The target is a bacterial protein containing a polymerase beta nucleotidyltransferase domain, and the sequence here may cover just one domain. Its binding site combines a tyrosine-rich helical face with a neighbouring strand and several charged loop residues.

Target sequence: MKKKAAGVLLMNNLLRFIEICKQNGIILAYLFGSQARNGLDVINGKKIVIKDPLTDLDLGIILDDENRLKGSMYKLYSTLYNQLDELFLPLRLDLVFLQETHSVFQFEAIKGICLYAVSEDIQEKYEHNILARAADFRWVLEQYYKEKLEELG

The starting design, a 66-residue minibinder: LRFLRRLFGRRARIRRIFGPDPDDLDSLYDPREVESNEEKGTYVYEFTPIDDDPDREVMQFFVKVD

Here is the predicted structure of the unmutated complex.
């Protein structure tokens, strides 16, 4: 019997993901880590083969300033996790509020796949900031090692 | 974070939602379970400073048990 209830069949998972982002003040979302490509395939409705079922799918998000409420962040996290986890099954979702992490961790996120951005300008500004901070860190580390070598010489 | 590992075991997934990066601070904070869903195996714990220092922030952790 052919399926005729296309409207009841639901919006695709990517469209649902985008709607969740808009409803909750997410301005950027990144898939990253070793499962990132599998995550992209799953949310686009493609079949995947999980070779390592214990490895998580990392999903990092950036919230706009109005949604970053101290003390009540756990309610937003729980809401987002419950809504988003089902979209990426059978992958195990690890949801990360990137703004609460170190810039080195955020650098790993921007090397991944940007799944949602409220605008290209916002994405470019954010990624430029993180790249600049990573470059500064590398410079500081290089100066530290140069000073240690001079002490030996 | 040792408290959550003892309560949920080594294989539980723990993610910091909010607050300072934990060190050896378990003795300075009072843990409370602020959300749970046993069917999904998800829990949220909030660690509140045991002193009345207004400058010390709470910590919040998400726990997933598969």

All structures and outcomes described here come from computation, and none has been measured in a laboratory.

On the helical side, the target's Tyr74 is surrounded by binder residues Ile17, Val34, Glu35, Val44 and Gln60, while its Tyr77 and Tyr81 meet binder Phe62. On the charged side, binder Arg13, Arg15 and Asp66 form salt bridges with target Asp56, Asp94 and Arg92, respectively. Each step mutates the best design so far and is compared with it.

Step 1 combines p.Lys40Met, p.Val44Pro and p.Asp66Asn, and ranks far worse. The variant cannot be placed reliably on the target, so its contacts are unknown. Proline lacks the backbone amide hydrogen used in strand pairing and may distort the strand that holds Val44 against target Tyr74. Asn66 also gives up the charge that paired with target Arg92, so the blame is uncertain.

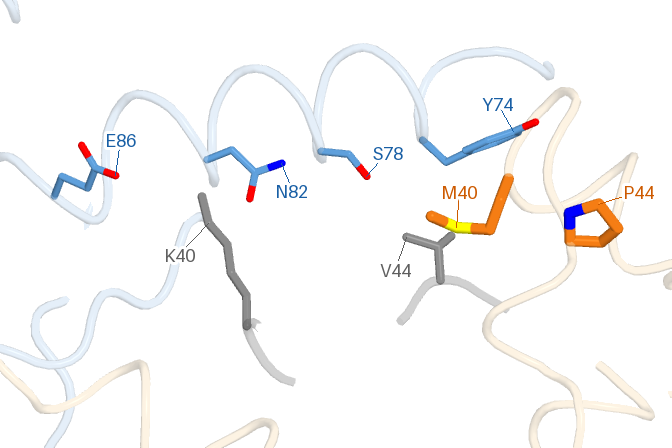
The mutations p.Val44Pro and p.Lys40Met are overlaid on the earlier pose, with old side chains in gray, new ones in orange and target Tyr74, Ser78, Asn82 and Glu86 in blue. These views use one predicted model apiece and draw its polar contacts as dashes; the text goes by what most predictions agree on, which may be fewer bonds.

Step 2, p.Val44Ala, is predicted to be deleterious. Alanine still touches target Tyr74, and binder Thr42 gains contact with target Tyr81. The smaller side chain may cover the Tyr74 ring less fully than valine does.

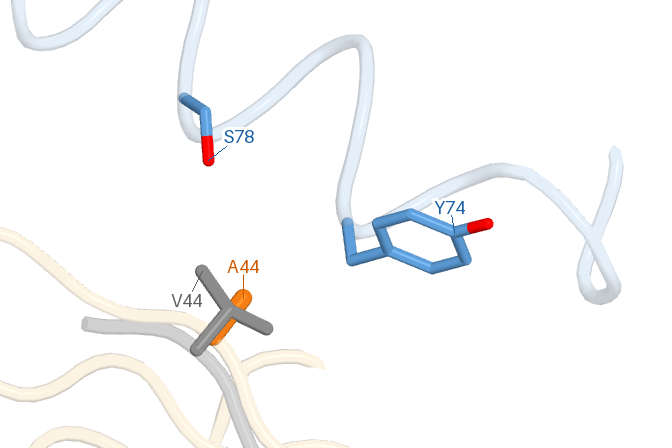
The p.Val44Ala mutation is shown beside target Tyr74 and Ser78.

In step 3, p.Lys40His ranks worse. Lysine and histidine alike only graze target Asn82 from this binder loop, so the contacts do not explain the drop.

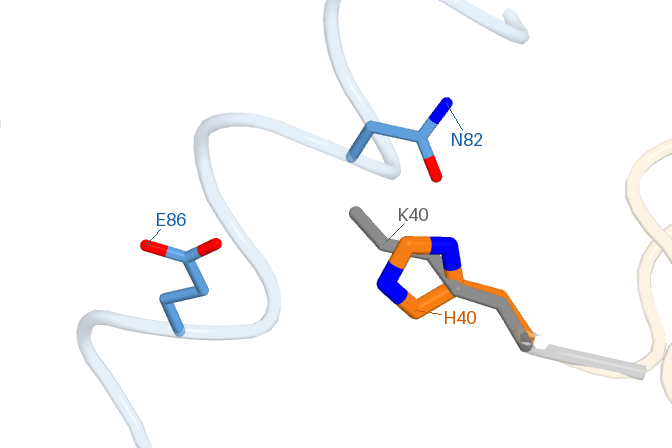
Target Asn82 and Glu86 appear alongside p.Lys40His.

Step 4 introduces p.Pro20Ala, and the prediction is deleterious. Neither residue keeps a lasting contact with the target. Proline restricts the backbone, so it may help indirectly by holding this loop in shape.

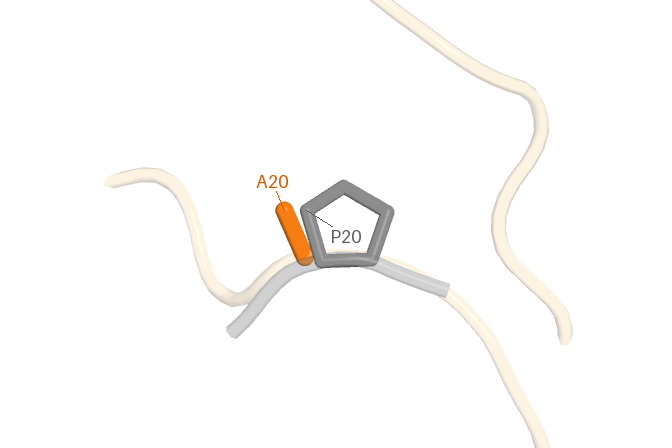
The p.Pro20Ala mutation is shown with no target residue near enough to draw.

Step 5 brings p.Arg15Trp, p.Val44Leu and p.Gln60Ser, which together rank worse. On the binder's first strand, Trp15 replaces the salt bridge to target Asp94 with a hydrogen bond and loses the packing against Tyr77 and Val96. On the fourth, the short Ser60 no longer hydrogen-bonds to the backbone of target Tyr74. Leu44 extends to target Lys75 and other contacts come and go, but the gains apparently do not cover the losses.

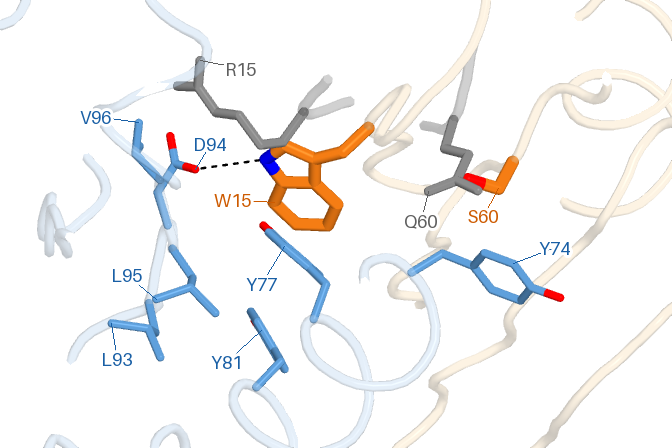
The mutations p.Arg15Trp and p.Gln60Ser appear with target Tyr74, Tyr77, Asp94 and Val96.

In step 6, the set p.Arg15Tyr, p.Phe18Tyr and p.Lys40Asn is predicted to be neutral and is not kept. Tyr15 lies against target Tyr81 and Asp94 and hydrogen-bonds to Asp56 and the Leu93 backbone, while binder Arg13 loses its own links to Asp56 and Leu93. Tyr18 keeps target Glu100 but lets go of Lys70 and Met73. This looks like an even trade, with one binder residue taking over a neighbour's partners.

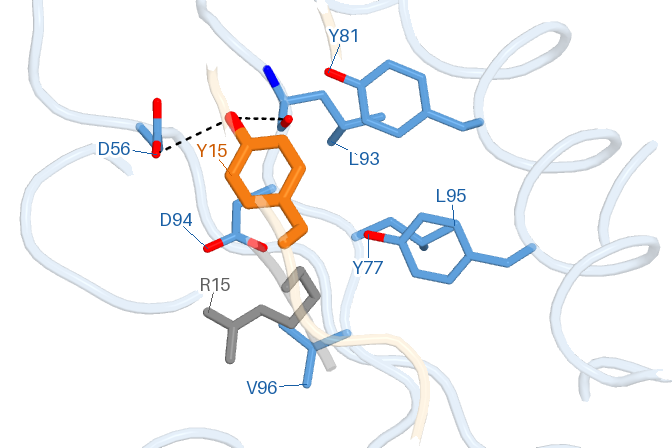
The p.Arg15Tyr mutation is shown among target Asp56, Tyr81, Leu93 and Asp94.

Step 7 combines p.Asp30Thr, p.Val44Ala and p.Asp66Trp, and ranks better, so all three are carried forward. At the binder's C-terminus, Trp66 rests against target Arg92 in place of the salt bridge, and a broad aromatic ring is a natural partner for arginine's flat, charged group. Binder Arg13 no longer crowds the like charge of Arg92 and gains a salt bridge to target Asp94. Binder Thr42 again meets target Tyr81, while Thr30 has no stable target contact. Since p.Val44Ala alone ranks worse, the benefit probably involves the other mutations, though neither is tested separately.

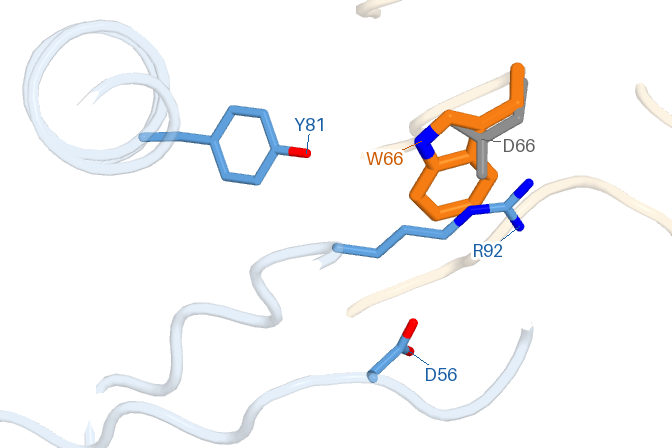
Target Asp56, Tyr81 and Arg92 are drawn around p.Asp66Trp.

Step 8, with p.Arg13Gln, p.Arg15Thr and p.Ala44Glu, is predicted to be strongly deleterious. No dependable bound arrangement emerges. The mutations remove the positive charges facing target Asp56 and Asp94 and put an acid where alanine touched target Tyr74. Either change could be costly.

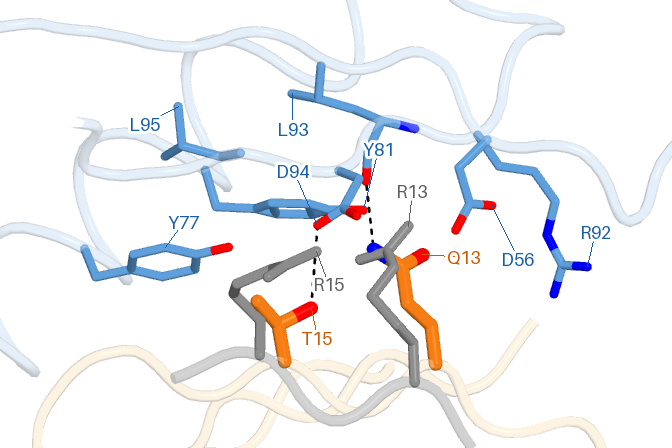
The mutations p.Arg13Gln and p.Arg15Thr appear with target Asp56, Tyr77, Arg92 and Asp94.

With p.Val34Thr, p.Ala44Ser and p.Phe62His, step 9 ranks far worse. The contacts change surprisingly little: Thr34 and Ser44 still touch target Tyr74, and His62 still meets target Tyr77 and Tyr81. Target Ser78 loses its contact with position 62 but gains a hydrogen bond with Ser44. All three replacements are more polar, so a plausible cause is the cost of stripping water from them to bury them against aromatic rings.

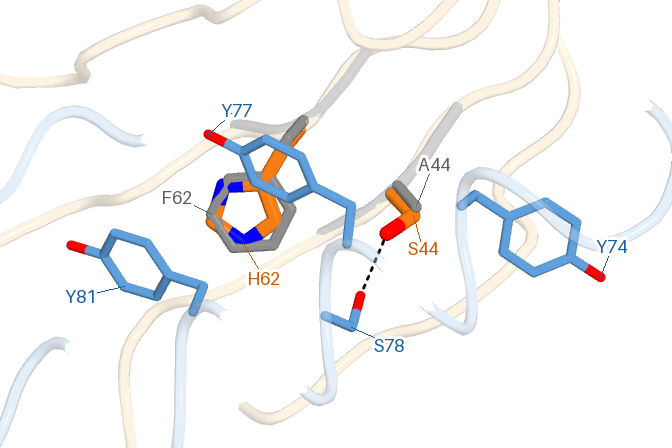
The mutations p.Phe62His and p.Ala44Ser face target Tyr74, Tyr77, Ser78 and Tyr81.

Step 10, p.Glu57Gln, ranks about the same and is set aside. Neither side chain at this loop position engages the target steadily, which fits its charge mattering little.

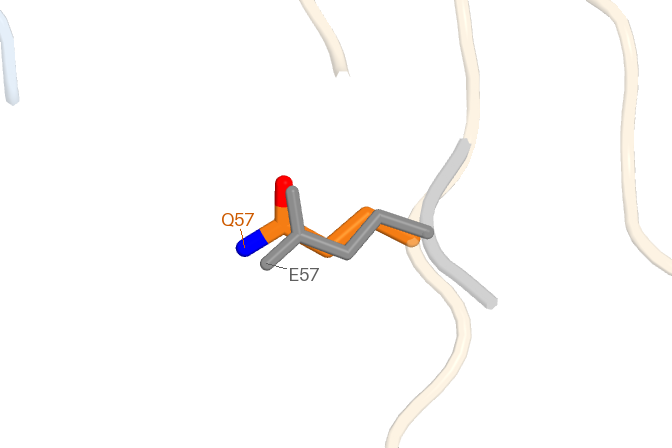
The p.Glu57Gln mutation appears with no target residue within drawing range.

For step 11, p.Arg15Met, the prediction is neutral, and arginine stays. Methionine gives up the salt bridge to target Asp94 and the contacts with Tyr77 and Val96, instead lying against Tyr81 and Asp94. Elsewhere, binder Gln60 gains a hydrogen bond to the target's Lys70 backbone, while Arg13 loses its bond to Leu93. The salt bridge at position 15 thus seems replaceable, perhaps because binder Arg13 now also pairs with Asp94.

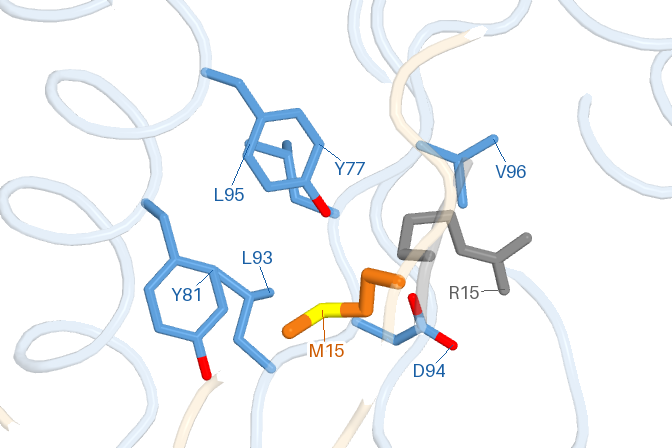
Target Tyr77, Tyr81, Asp94 and Val96 are shown with p.Arg15Met.

In step 12, p.Gln60Pro ranks far worse. Glutamine lies against target Tyr74 and hydrogen-bonds to its backbone, whereas the proline variant has no trustworthy pose. Proline cannot donate such a bond and probably disturbs the binder's fourth strand too.

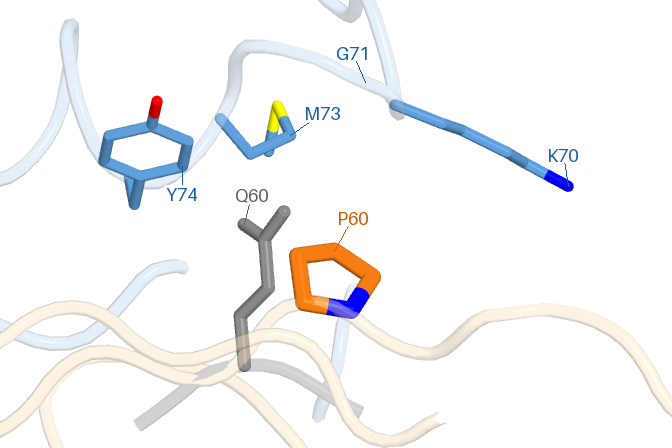
The p.Gln60Pro mutation is overlaid on the earlier pose near target Lys70, Gly71, Met73 and Tyr74.

Step 13, p.Met59Ala, is predicted to be beneficial and is carried forward. Neither residue makes a persistent target contact, so the interface offers no direct explanation. Trimming this side chain might help the fourth strand settle, as it also carries Gln60 and Phe62.

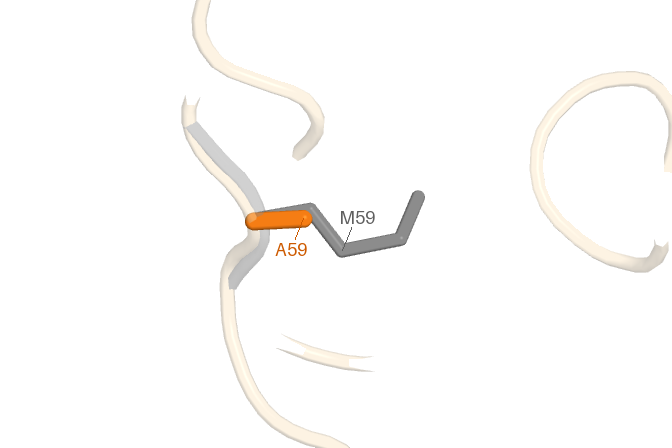
The p.Met59Ala mutation is shown with no target residue close enough to include.

In step 14, p.Arg13Lys ranks worse. Lysine preserves the salt bridges to target Asp56 and Asp94 but loses the hydrogen bond to the Leu93 backbone. Charge alone seems insufficient here, probably because arginine's branched tip can serve more partners at once.

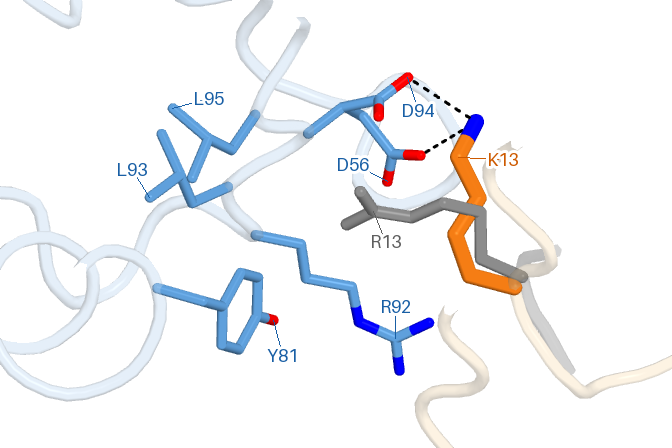
The p.Arg13Lys mutation appears beside target Asp56, Arg92, Leu93 and Asp94.

Step 15 makes p.Ala44Gln, which is predicted to be deleterious. Glutamine keeps the contact with target Tyr74 and adds a hydrogen bond to its backbone. However, binder Glu35, Phe62 and Lys64 lose their packing against target Tyr74, Ser78 and Tyr81, respectively. The longer side chain appears to gain its bond at the expense of its neighbours.

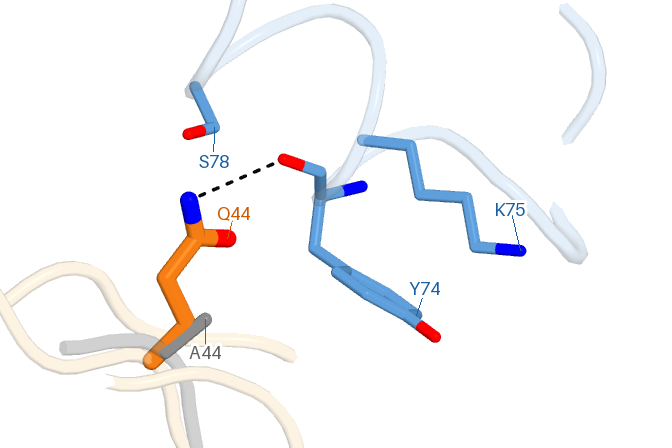
Target Tyr74, Lys75 and Ser78 are drawn next to p.Ala44Gln.

Step 16, p.Ile17Tyr, ranks far worse. Isoleucine nestles among target Met73, Tyr74, Tyr77 and Phe97, and with tyrosine the binder cannot be positioned with confidence. This hydrophobic pocket is probably too tight for a larger ring with a polar tip.

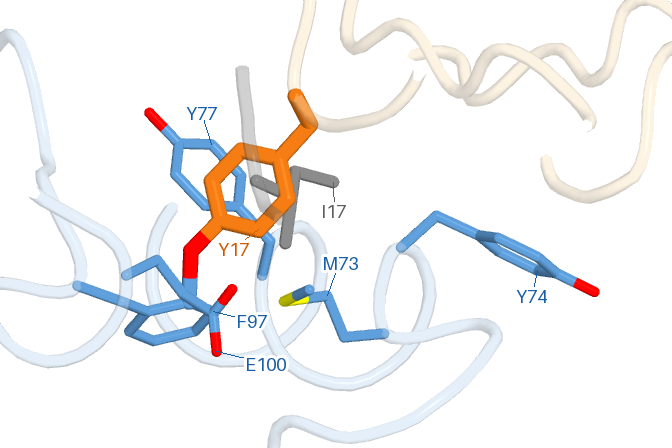
The p.Ile17Tyr mutation is shown among target Met73, Tyr74, Tyr77, Phe97 and Glu100.

The best design overall comes from step 13 and carries p.Asp30Thr, p.Val44Ala, p.Met59Ala and p.Asp66Trp. It ranks far better than the start, and its interface is predicted with confidence.

Final sequence: LRFLRRLFGRRARIRRIFGPDPDDLDSLYTPREVESNEEKGTYAYEFTPIDDDPDREVAQFFVKVW

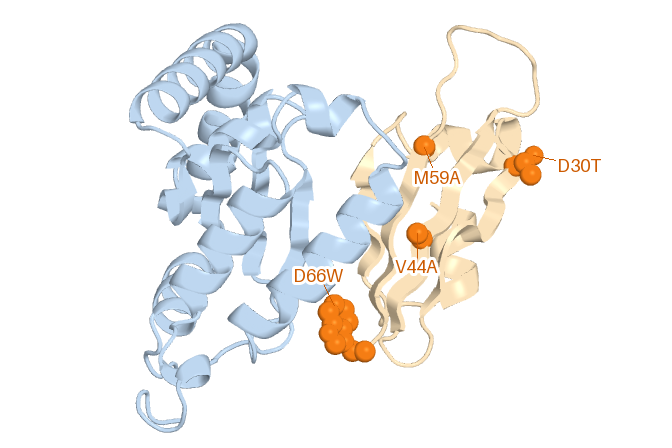
The whole final complex is shown with the target in pale blue, the binder in pale orange and the side chains that differ from the start as orange spheres.

Against this target's tyrosine face, the predictions favor a close-fitting, largely nonpolar surface. That means binder Ile17 in the pocket, Phe62 across target Tyr77 and Tyr81, and compact hydrophobic residues at binder positions 34 and 44 beside target Tyr74. Alanine at 44 belongs to the best design, though it is no improvement by itself. Binder Gln60 and Glu35 add hydrogen bonds around this patch.

On the charged side, the predictions favor arginine at binder position 13, where it reaches target Asp56, Asp94 and the Leu93 backbone. Position 15 accepts arginine or methionine, and tryptophan at 66 against target Arg92 is supported as part of a combination. Away from the interface, Pro20 and Ala59 are preferred. The changes to avoid are proline in the contacting strands, tyrosine at 17, polar replacements in the hydrophobic patch, and new contacts that displace those the neighbouring residues already make.